# Reading a nanobody interface, replacement by replacement

The starting design is a 126-residue nanobody (VHH) whose three binding loops sit against a largely helical surface of L-2-amino-thiazoline-4-carboxylic acid hydrolase from Thermoproteota. The target sequence may represent only one domain of the enzyme. Every structure and binding outcome here is computed, not measured.

Target sequence: MAEGGGEQKRLDMRRLSWVRMYNAYFQAMVVEELVEQATKALGTDAAFRAVAEITRKGAMRGFKVLHEEARKAGVDLSGLSLREVLEYEVRCHSFAIEGMGVPFQLWERLEELEPGRRYALHAGRCNYAERVKRLPATCAVCLGFFSGILTRFGHDTRWVRSRERARQLCHLPPEQRPRYVVYRDPGTPLPQCRIVVERLECPDQQREGEG

Starting nanobody: QVQLQESGGGLVAAGGSLRLSCAASGNTLRIISMGWYRQAPGKERELVASIVVFPNKVYADSVKGRFTISRDNAKNTVYLAMASLKPEDTAVYYCAAALAGFFIDFLRILNEPDYWGQGTQVTVSS

Co-folded model of the target and the binder:
Amino acid sequence: MAEGGGEQKRLDMRRLSWVRMYNAYFQAMVVEELVEQATKALGTDAAFRAVAEITRKGAMRGFKVLHEEARKAGVDLSGLSLREVLEYEVRCHSFAIEGMGVPFQLWERLEELEPGRRYALHAGRCNYAERVKRLPATCAVCLGFFSGILTRFGHDTRWVRSRERARQLCHLPPEQRPRYVVYRDPGTPLPQCRIVVERLECPDQQREGEG
Amino acid sequence: QVQLQESGGGLVAAGGSLRLSCAASGNTLRIISMGWYRQAPGKERELVASIVVFPNKVYADSVKGRFTISRDNAKNTVYLAMASLKPEDTAVYYCAAALAGFFIDFLRILNEPDYWGQGTQVTVSS
């Protein structure tokens, strides 16, 4: 209310320039070159693992700055529930920003499949759909990112290639198992995307349906 | 475009209570913060309470313990429950909302909200 229209517009343009520059750097470096070079060097499966782990660790380290800025403003992001972190992601990534080329992946909707246990993020169009067809390891960027950001917010999450493969984590000692897994729903055909985050449930932990 | 509609202001005796409501409509998906600010005659507008990156609540020192901010997630509505009201709480109360961007700037969100309501008068008589 106190600032004039000209000053607000200049601040808005500066923020847009930073977002555009960051997006351009991220697209070229992470989504395109990292995936392509890793695939050439290692083959698709190993590239998927490498890209997912790199983006997971990158997200964990990168979001440290966000948590520090929040504390300066009196906000404790470490207290957010899984649902709240996922809703935060939808609210921050629900609109294309004018003037961006290939934008960062956008999410239209959060679906609460089973409160506290299972959620889905929906995109009507994966911004990377054509790259995914040619370079399937491209999906590792999103899965690694989500596994990292959720873990940074206190919800230990590991990516998996599928819901069925999540059971392989049950061979780990109980104290080494993540609380959640994240995977792309294979029943959602490109160019659509559905990312599922769900509680890891193992037979030896006395879960529902476990005898 | 976001529109904010306040309600619930009025005249109340000292020691009394009021509950303000603010409903957001329009393109509300990007809202990341909603809160209440007030401006007394001859004074600058000040933050009263805000919910920032839900469910995190921030309160001015002068209202801690007396005011409670809450949110109805389903209706994009925030409430300010004001108890133990004092004559110095007399002001026009404004609802405000800040939008999420790709980068979060918490100081901007708290100090420079993107949208404002028209205000509702709260008068506390001695």
């Amino acid at each position: 209310m106190a600032e004039g229209g000209g000053e607000q517009k200049r601040l808005d343009m500066r923020r847009l320039s930073w977002v555009r520059m960051y997006n351009a750097y991220f697209q070229a470096m992470v989504v395109e070159e990292l995936v392509e070079q890793a695939t050439k060097a290692l083959g698709t499966d190993a590239a998927f693992r490498a890209v997912a782990e790199i983006t997971r660790k990158g997200a964990m380290r990168g979001f440290k700055v966000l948590h520090e800025e929040a504390r300066k403003a009196g906000v404790d992001l470490s207290g957010l529930s899984l649902r709240e972190v996922l809703e935060y992601e939808v609210r921050c990534h629900s609109f294309a920003i004018e003037g961006m080329g290939v934008p960062f992946q956008l999410w239209e909707r959060l679906e609460e499949l089973e409160p506290g246990r299972r959620y889905a993020l929906h995109a009507g169009r994966c911004n990377y759909a054509e790259r995914v067809k040619r370079l399937p390891a491209t999906c590792a960027v999103c899965l690694g990112f989500f596994s990292g950001i959720l873990t940074r917010f206190g919800h230990d999450t590991r990516w998996v290639r599928s819901r069925e493969r999540a059971r392989q984590l049950c061979h780990l000692p109980p104290e080494q198992r993540p609380r959640y897994v994240v995977y792309r729903d294979p029943g959602t055909p490109l160019p659509q995307c559905r990312i599922v985050v769900e509680r890891l449930e193992c037979p030896d932990q006395q879960r529902e349906g476990e005898g | 475009q976001v529109q904010l509609q306040e309600s619930g202001g009025g005249l109340v005796a000292a020691g009394g209570s009021l509950r303000l409501s603010c409903a957001a409509s329009g393109n509300t998906l990007r809202i990341i913060s909603m809160g209440w600010y007030r401006q007394a005659p001859g004074k600058e507008r000040e933050l009263v309470a805000s919910i920032v990156v839900f469910p995190n609540k921030v309160y001015a020192d002068s209202v801690k313990g007396r005011f409670t901010i809450s949110r109805d997630n389903a209706k994009n509505t925030v409430y300010l429950a004001m108890a133990s009201l004092k004559p110095e709480d007399t002001a026009v109360y404004y609802c405000a909302a800040a939008l999420a961007g790709f980068f979060i700037d918490f100081l901007r969100i708290l100090n420079e909200p993107d949208y404002w309501g028209q205000g509702t008068q709260v008068t506390v008589s001695s």

Residues are numbered sequentially along each chain, without an antibody numbering scheme. The binder's CDR1 lies by target R91, S94 and F95, while CDR2 reaches target V75, L77, E84, Y88 and R91. CDR3 sets F102 and F103 against the region around target V19 and Y22, and I104 and F106 against a mostly nonpolar patch that includes target L66.

Each candidate is made from the working design, the best so far, and compared with it. Replacements are always in the binder.

## 1. What does R30W do in CDR1?

Predicted binding is weaker, and the starting design stays. Binder R30 rests against target F95, whereas the tryptophan candidate has no reliable pose. A rigid double ring may fit less well than a flexible arginine, but there are no new contacts to check that against.

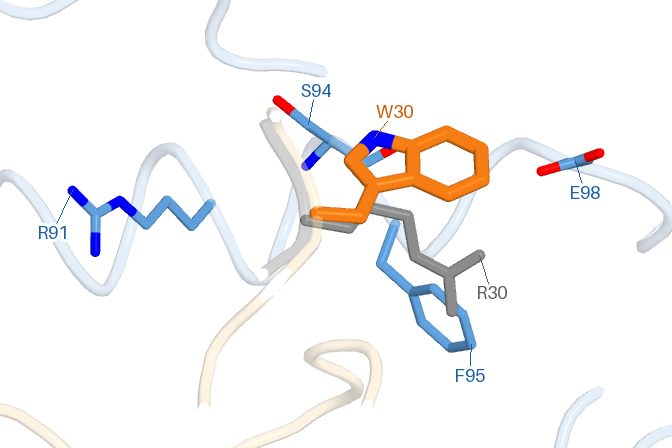
R30W near target R91, S94 and F95, with the old side chain gray, the new one orange and target residues blue. Dashes in these pictures mark polar contacts in a single prediction; the text counts only contacts that most of the models share.

## 2. How does R30M+A100Y fare?

This candidate is less likely to bind, by the model, and is dropped. In the working design, R30 meets target F95, and the small A100 of CDR3 touches target C92. Tyrosine could crowd that spot, but the candidate cannot be placed with confidence and neither replacement is isolated.

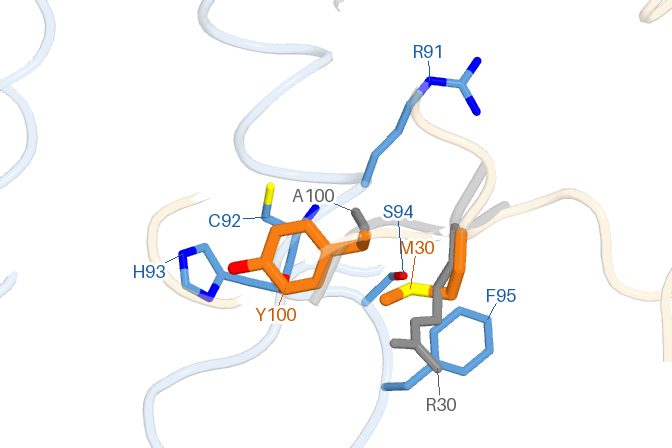
R30M+A100Y overlaid on the earlier pose, near target R91, C92 and F95.

## 3. What follows from P55K+F103Y?

The pair is predicted to improve binding and becomes the working design. In CDR2, proline merely leans on target E84. Lysine forms a salt bridge with that acid, touches target L80 and hydrogen-bonds to the backbone of target G79. In CDR3, phenylalanine's contacts with target W18, V19 and Y22 vanish with tyrosine. The lysine is therefore the likelier source of the gain, though it is not tested alone.

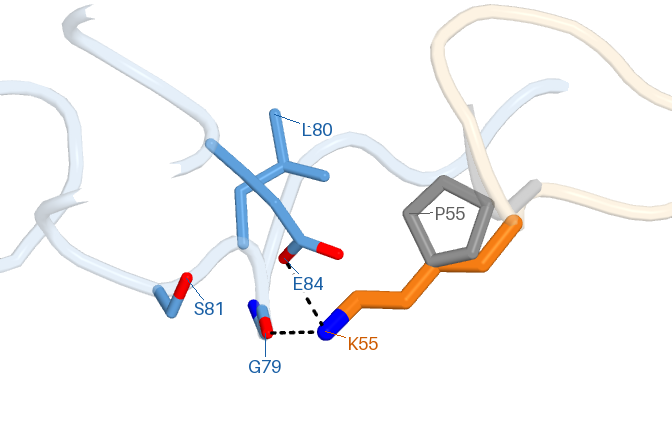
P55K beside target G79, L80 and E84.

## 4. What happens with I31Y+K55Y?

Predicted binding is much weaker, so both replacements are discarded. I31 in CDR1 hydrogen-bonds through its backbone to target R91, and K55 pairs with target E84. Tyrosine cannot supply that salt bridge and may also disturb CDR1, but with no trustworthy pose these remain guesses.

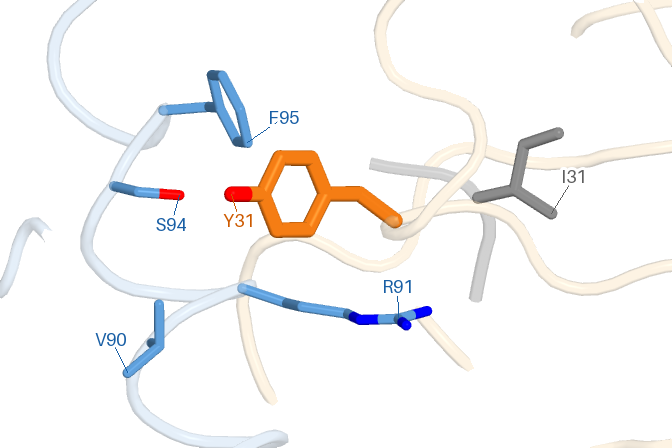
I31Y overlaid on the earlier pose, near target V90, R91 and S94.

## 5. How does L29F+F54L compare?

It is inferior by the score and is not kept. In CDR1, leucine only grazes target R91, while phenylalanine reaches target V90, R91 and S94. In CDR2, F54 lies against target E84, E87, Y88 and R91, and leucine loses Y88. Giving up a broad aromatic face here may cost more than the added CDR1 contacts return.

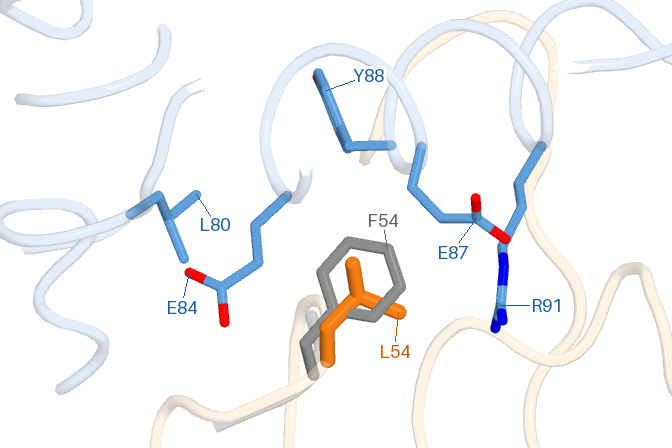
F54L among target E84, E87, Y88 and R91.

## 6. What does F102N+F106Y do in CDR3?

The pair is predicted to be very damaging, and the working design stands. Binder F102 meets target Y22, M100 and F104, while binder F106 covers target L66, A70, V75 and L77. Both replacements bring polar groups to largely nonpolar surfaces, a plausible cause, although the model finds no dependable pose.

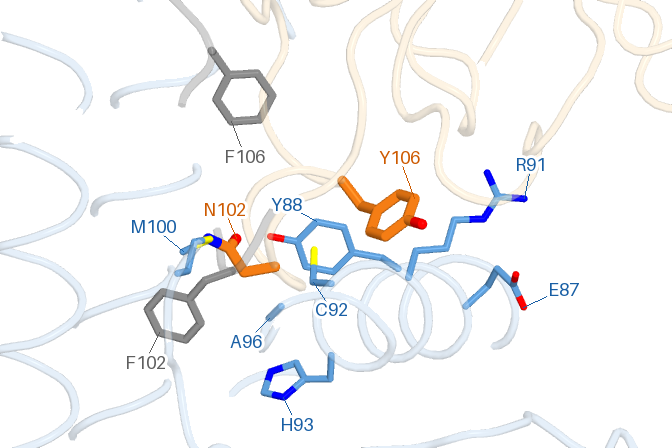
F102N+F106Y overlaid on the earlier pose, near target Y88, H93 and M100.

## 7. Where does N56S+Y103F lead?

Predicted binding is stronger, and both replacements carry forward. In CDR2, asparagine's contact with target V75 gives way to a hydrogen bond from serine to the backbone of target D76. Position 103, without a steady partner as tyrosine, returns to phenylalanine and regains target V19 and Y22. Either change could account for the gain.

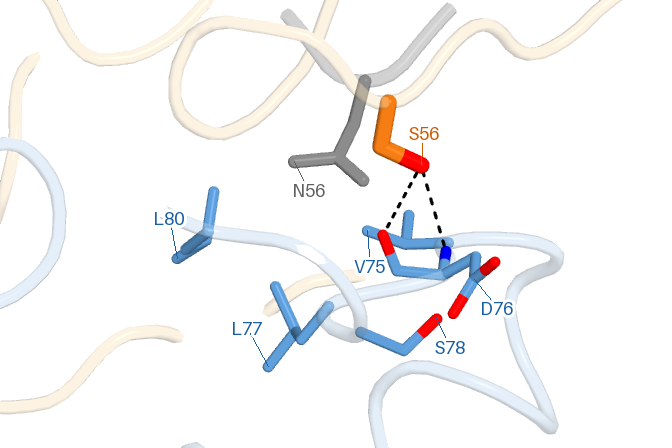
N56S beside target V75, D76 and L77.

## 8. What comes of V53M+K57Y in CDR2?

The pair is predicted to impair binding and is set aside. Methionine touches target L77 and Y88 just as valine does, so its length adds no partner. K57 only brushes target G74, and tyrosine finds no lasting contact. Binder V58 also loses target V75, suggesting that the loop sits less well.

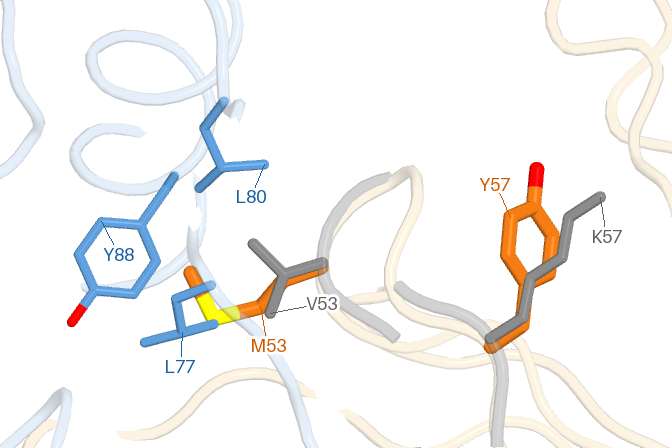
V53M+K57Y with target L77, L80 and Y88.

## 9. How does the model judge R30Y+F54V?

It finds this candidate far less likely to bind, so the working design is unchanged. Position 30 trades target F95 for S94. Valine at 54 keeps only target E84, losing E87, Y88 and R91, and the pose shifts. The small side chain probably leaves this stretch of helix poorly covered, though R30Y may contribute.

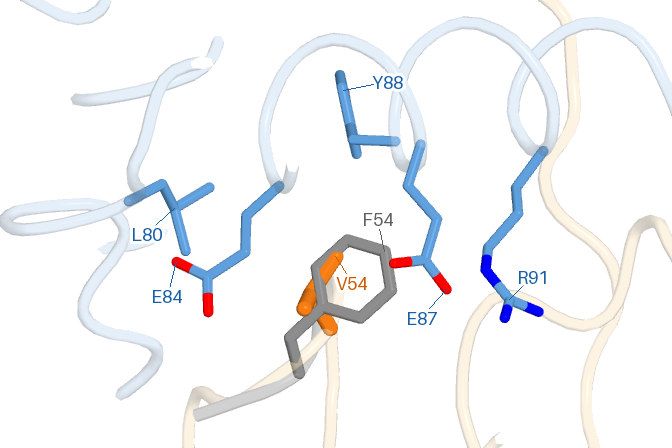
F54V near target E84, E87, Y88 and R91.

## 10. What is the effect of S56T+E112L?

Predicted binding is much weaker, and neither replacement stays. Threonine keeps serine's bond to the target D76 backbone and touches target V75. In CDR3, E112 skims target Q8 and R15, whereas leucine skims Q8 and L11. Elsewhere, binder V58 and F106 lose target V75, and binder I104 loses target C92. Those losses, or the removal of an acid near target R15, may matter, but the contacts do not clearly explain so large a drop.

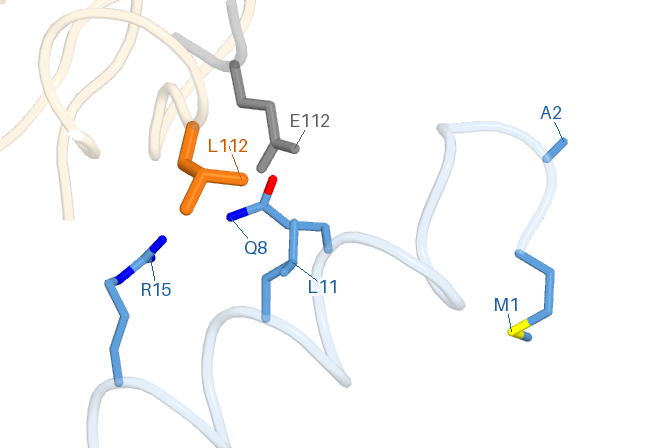
E112L near target Q8, L11 and R15.

## 11. What does F106E do on its own?

It is predicted to impair binding severely and is rejected. Phenylalanine spans target L66, A70, V75 and L77, while glutamate reaches only A70 and V75. A charge on this greasy patch probably gives up water without gaining a partner, besides covering less surface.

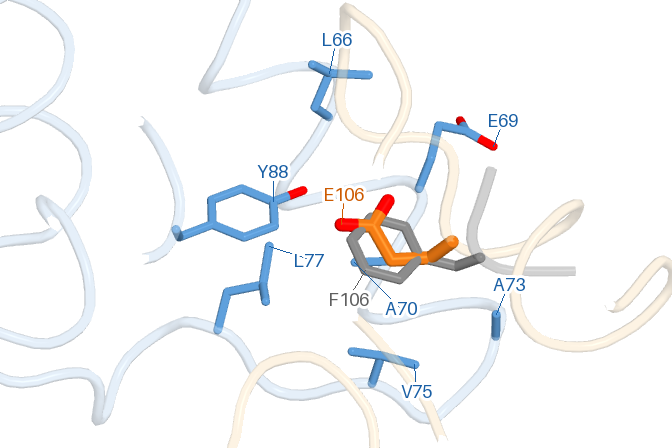
F106E among target L66, A70, V75 and L77.

## 12. How does F102Y+L107R fare in CDR3?

This pair is predicted to be advantageous and forms the new working design. F102 touches target V19, H93, I97 and F104. Tyrosine keeps the last three, adds target F95, M100 and L106, and hydrogen-bonds to the F95 backbone. At binder position 107, arginine has only a faint version of leucine's contact with target A73. The tyrosine looks responsible, since it retains a ring while gaining a polar anchor, but the two are not tested apart.

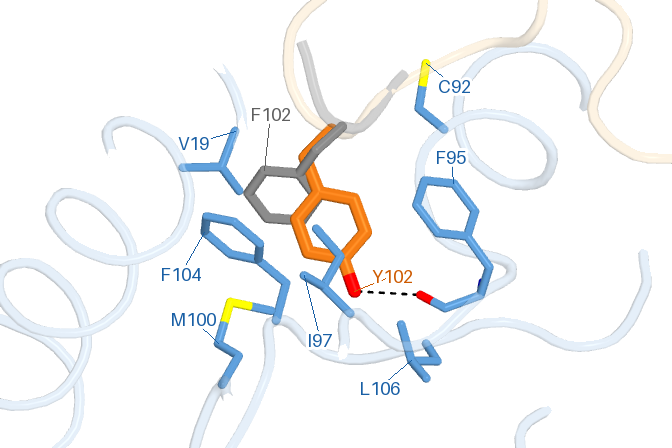
F102Y among target F95, I97, M100, F104 and L106.

## 13. What follows from I104L+F106L?

Predicted binding is weaker, so the working design remains. Binder position 104 keeps target Y88 but exchanges C92 for L66. Leucine at binder position 106 holds target A70 and V75 and misses L66 and L77, as glutamate does. This suggests that the patch needs phenylalanine's reach as well as its nonpolar character.

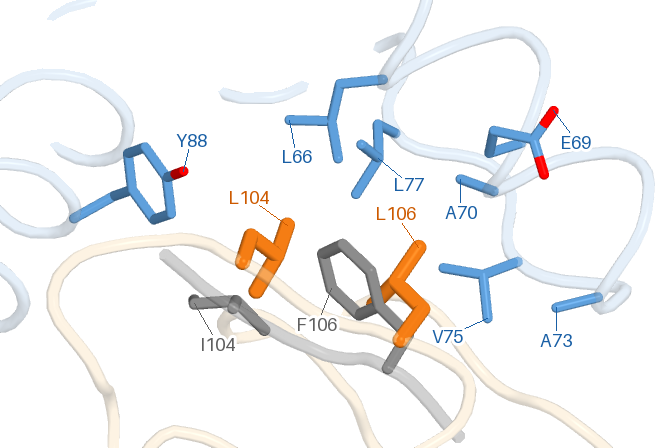
I104L+F106L near target L66, A70, V75, L77 and Y88.

## 14. How does R30K+F54Y compare?

It is far inferior by the score and is dropped. Lysine retains arginine's contact with target F95. Tyrosine keeps all of phenylalanine's neighbors and adds hydrogen bonds to target R91 and the backbones of target E87 and Y88. However, binder Y102 loses its hold on target F95, hydrogen bond included, and binder I32 moves from target R91 to Y88. New bonds in one loop may come at another loop's expense, though it is unclear which replacement is responsible.

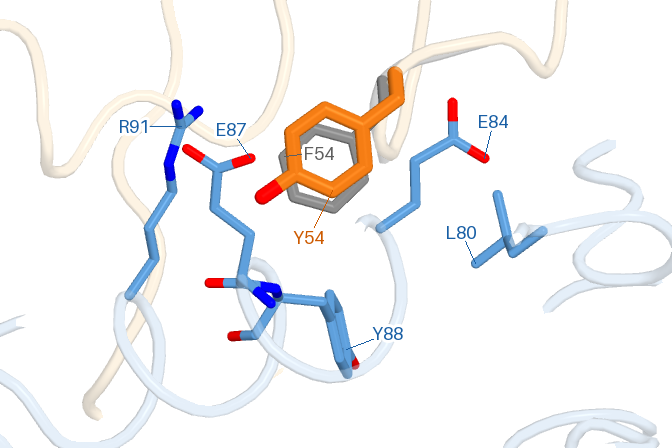
F54Y among target E84, E87, Y88 and R91.

## 15. What does G101E do in CDR3?

It makes the nanobody more likely to bind, by the model, and enters the working design. Glycine has only glancing contact with target C92 and F95, whereas glutamate forms a salt bridge with target R15. This charge pairing probably explains the gain, which comes even though binder Y102 loses target H93.

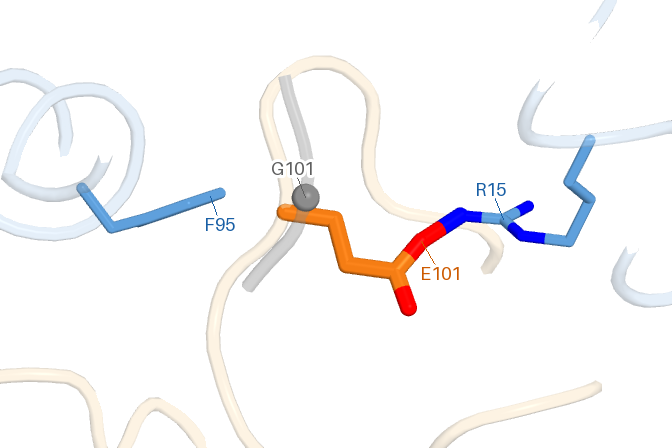
G101E with target R15 and F95.

## 16. What happens with F54H+F103E?

Predicted binding is far weaker, and the pair is discarded. Binder F54 lies along the target helix from E84 to R91. Binder F103 meets target V19, Y22 and F104, and its backbone bonds to target R15. Making both positions polar plausibly undermines two packing sites at once, but no reliable pose emerges to confirm it.

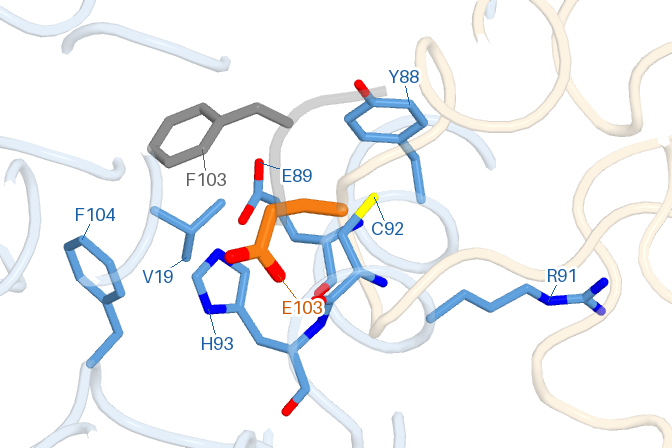
F103E overlaid on the earlier pose, near target V19, H93 and F104.

## 17. What is the effect of V53F in CDR2?

It is predicted to be damaging and is not kept. Phenylalanine touches the same target residues as valine: L77, L80 and Y88. Binder K55 gains contact with target G79 and E84, but neighboring F54 loses target Y88. As with methionine, extra bulk finds no new partner and may displace the residues around it.

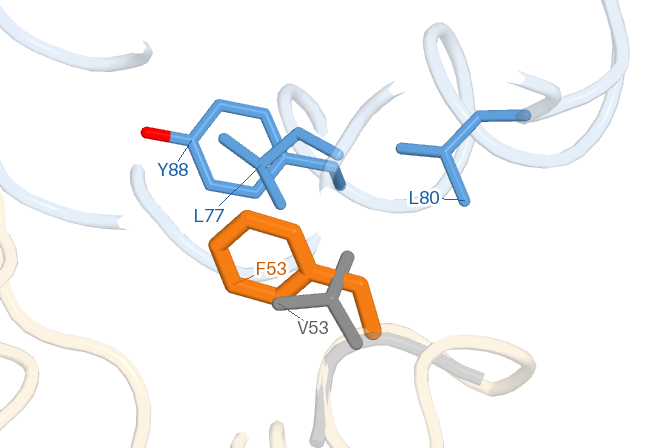
V53F against target L77, L80 and Y88.

## The resulting design

Candidate 15 is the best overall, with a confidently modelled interface and much stronger predicted binding than the start. It carries P55K, N56S, G101E, F102Y and L107R.

Final nanobody: QVQLQESGGGLVAAGGSLRLSCAASGNTLRIISMGWYRQAPGKERELVASIVVFKSKVYADSVKGRFTISRDNAKNTVYLAMASLKPEDTAVYYCAAALAEYFIDFRRILNEPDYWGQGTQVTVSS

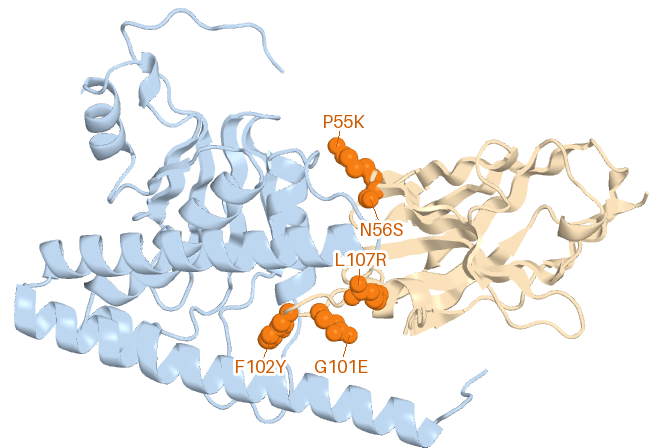
The whole final complex, with the target pale blue, the binder pale orange and side chains that differ from the start shown as orange spheres.

## What this target wants from a binder

The predictions favor aromatic side chains at four binder positions. F54 covers the target helix around Y88 and R91, F103 meets target V19 and Y22, and F106 spans target L66, A70, V75 and L77. Y102 sits among target I97, M100 and F104 while bonding to the F95 backbone. Between these rings, the model favors keeping the compact nonpolar V53, A100 and I104.

Around that core, it favors polar residues with definite partners: K55 for target E84, S56 for the target D76 backbone and E101 for target R15. In CDR1, it favors retaining R30 by target F95 and I31, whose backbone bonds to target R91.

The predictions argue against a charge at binder position 106, extra bulk at 53 and tryptophan at 30, each tested alone. Paired replacements also caution against shrinking the rings at 54, 102, 103 and 106, or adding polar groups at 54, 103 and 106. An extra hydrogen bond appears worthwhile only when the rest of the interface stays seated.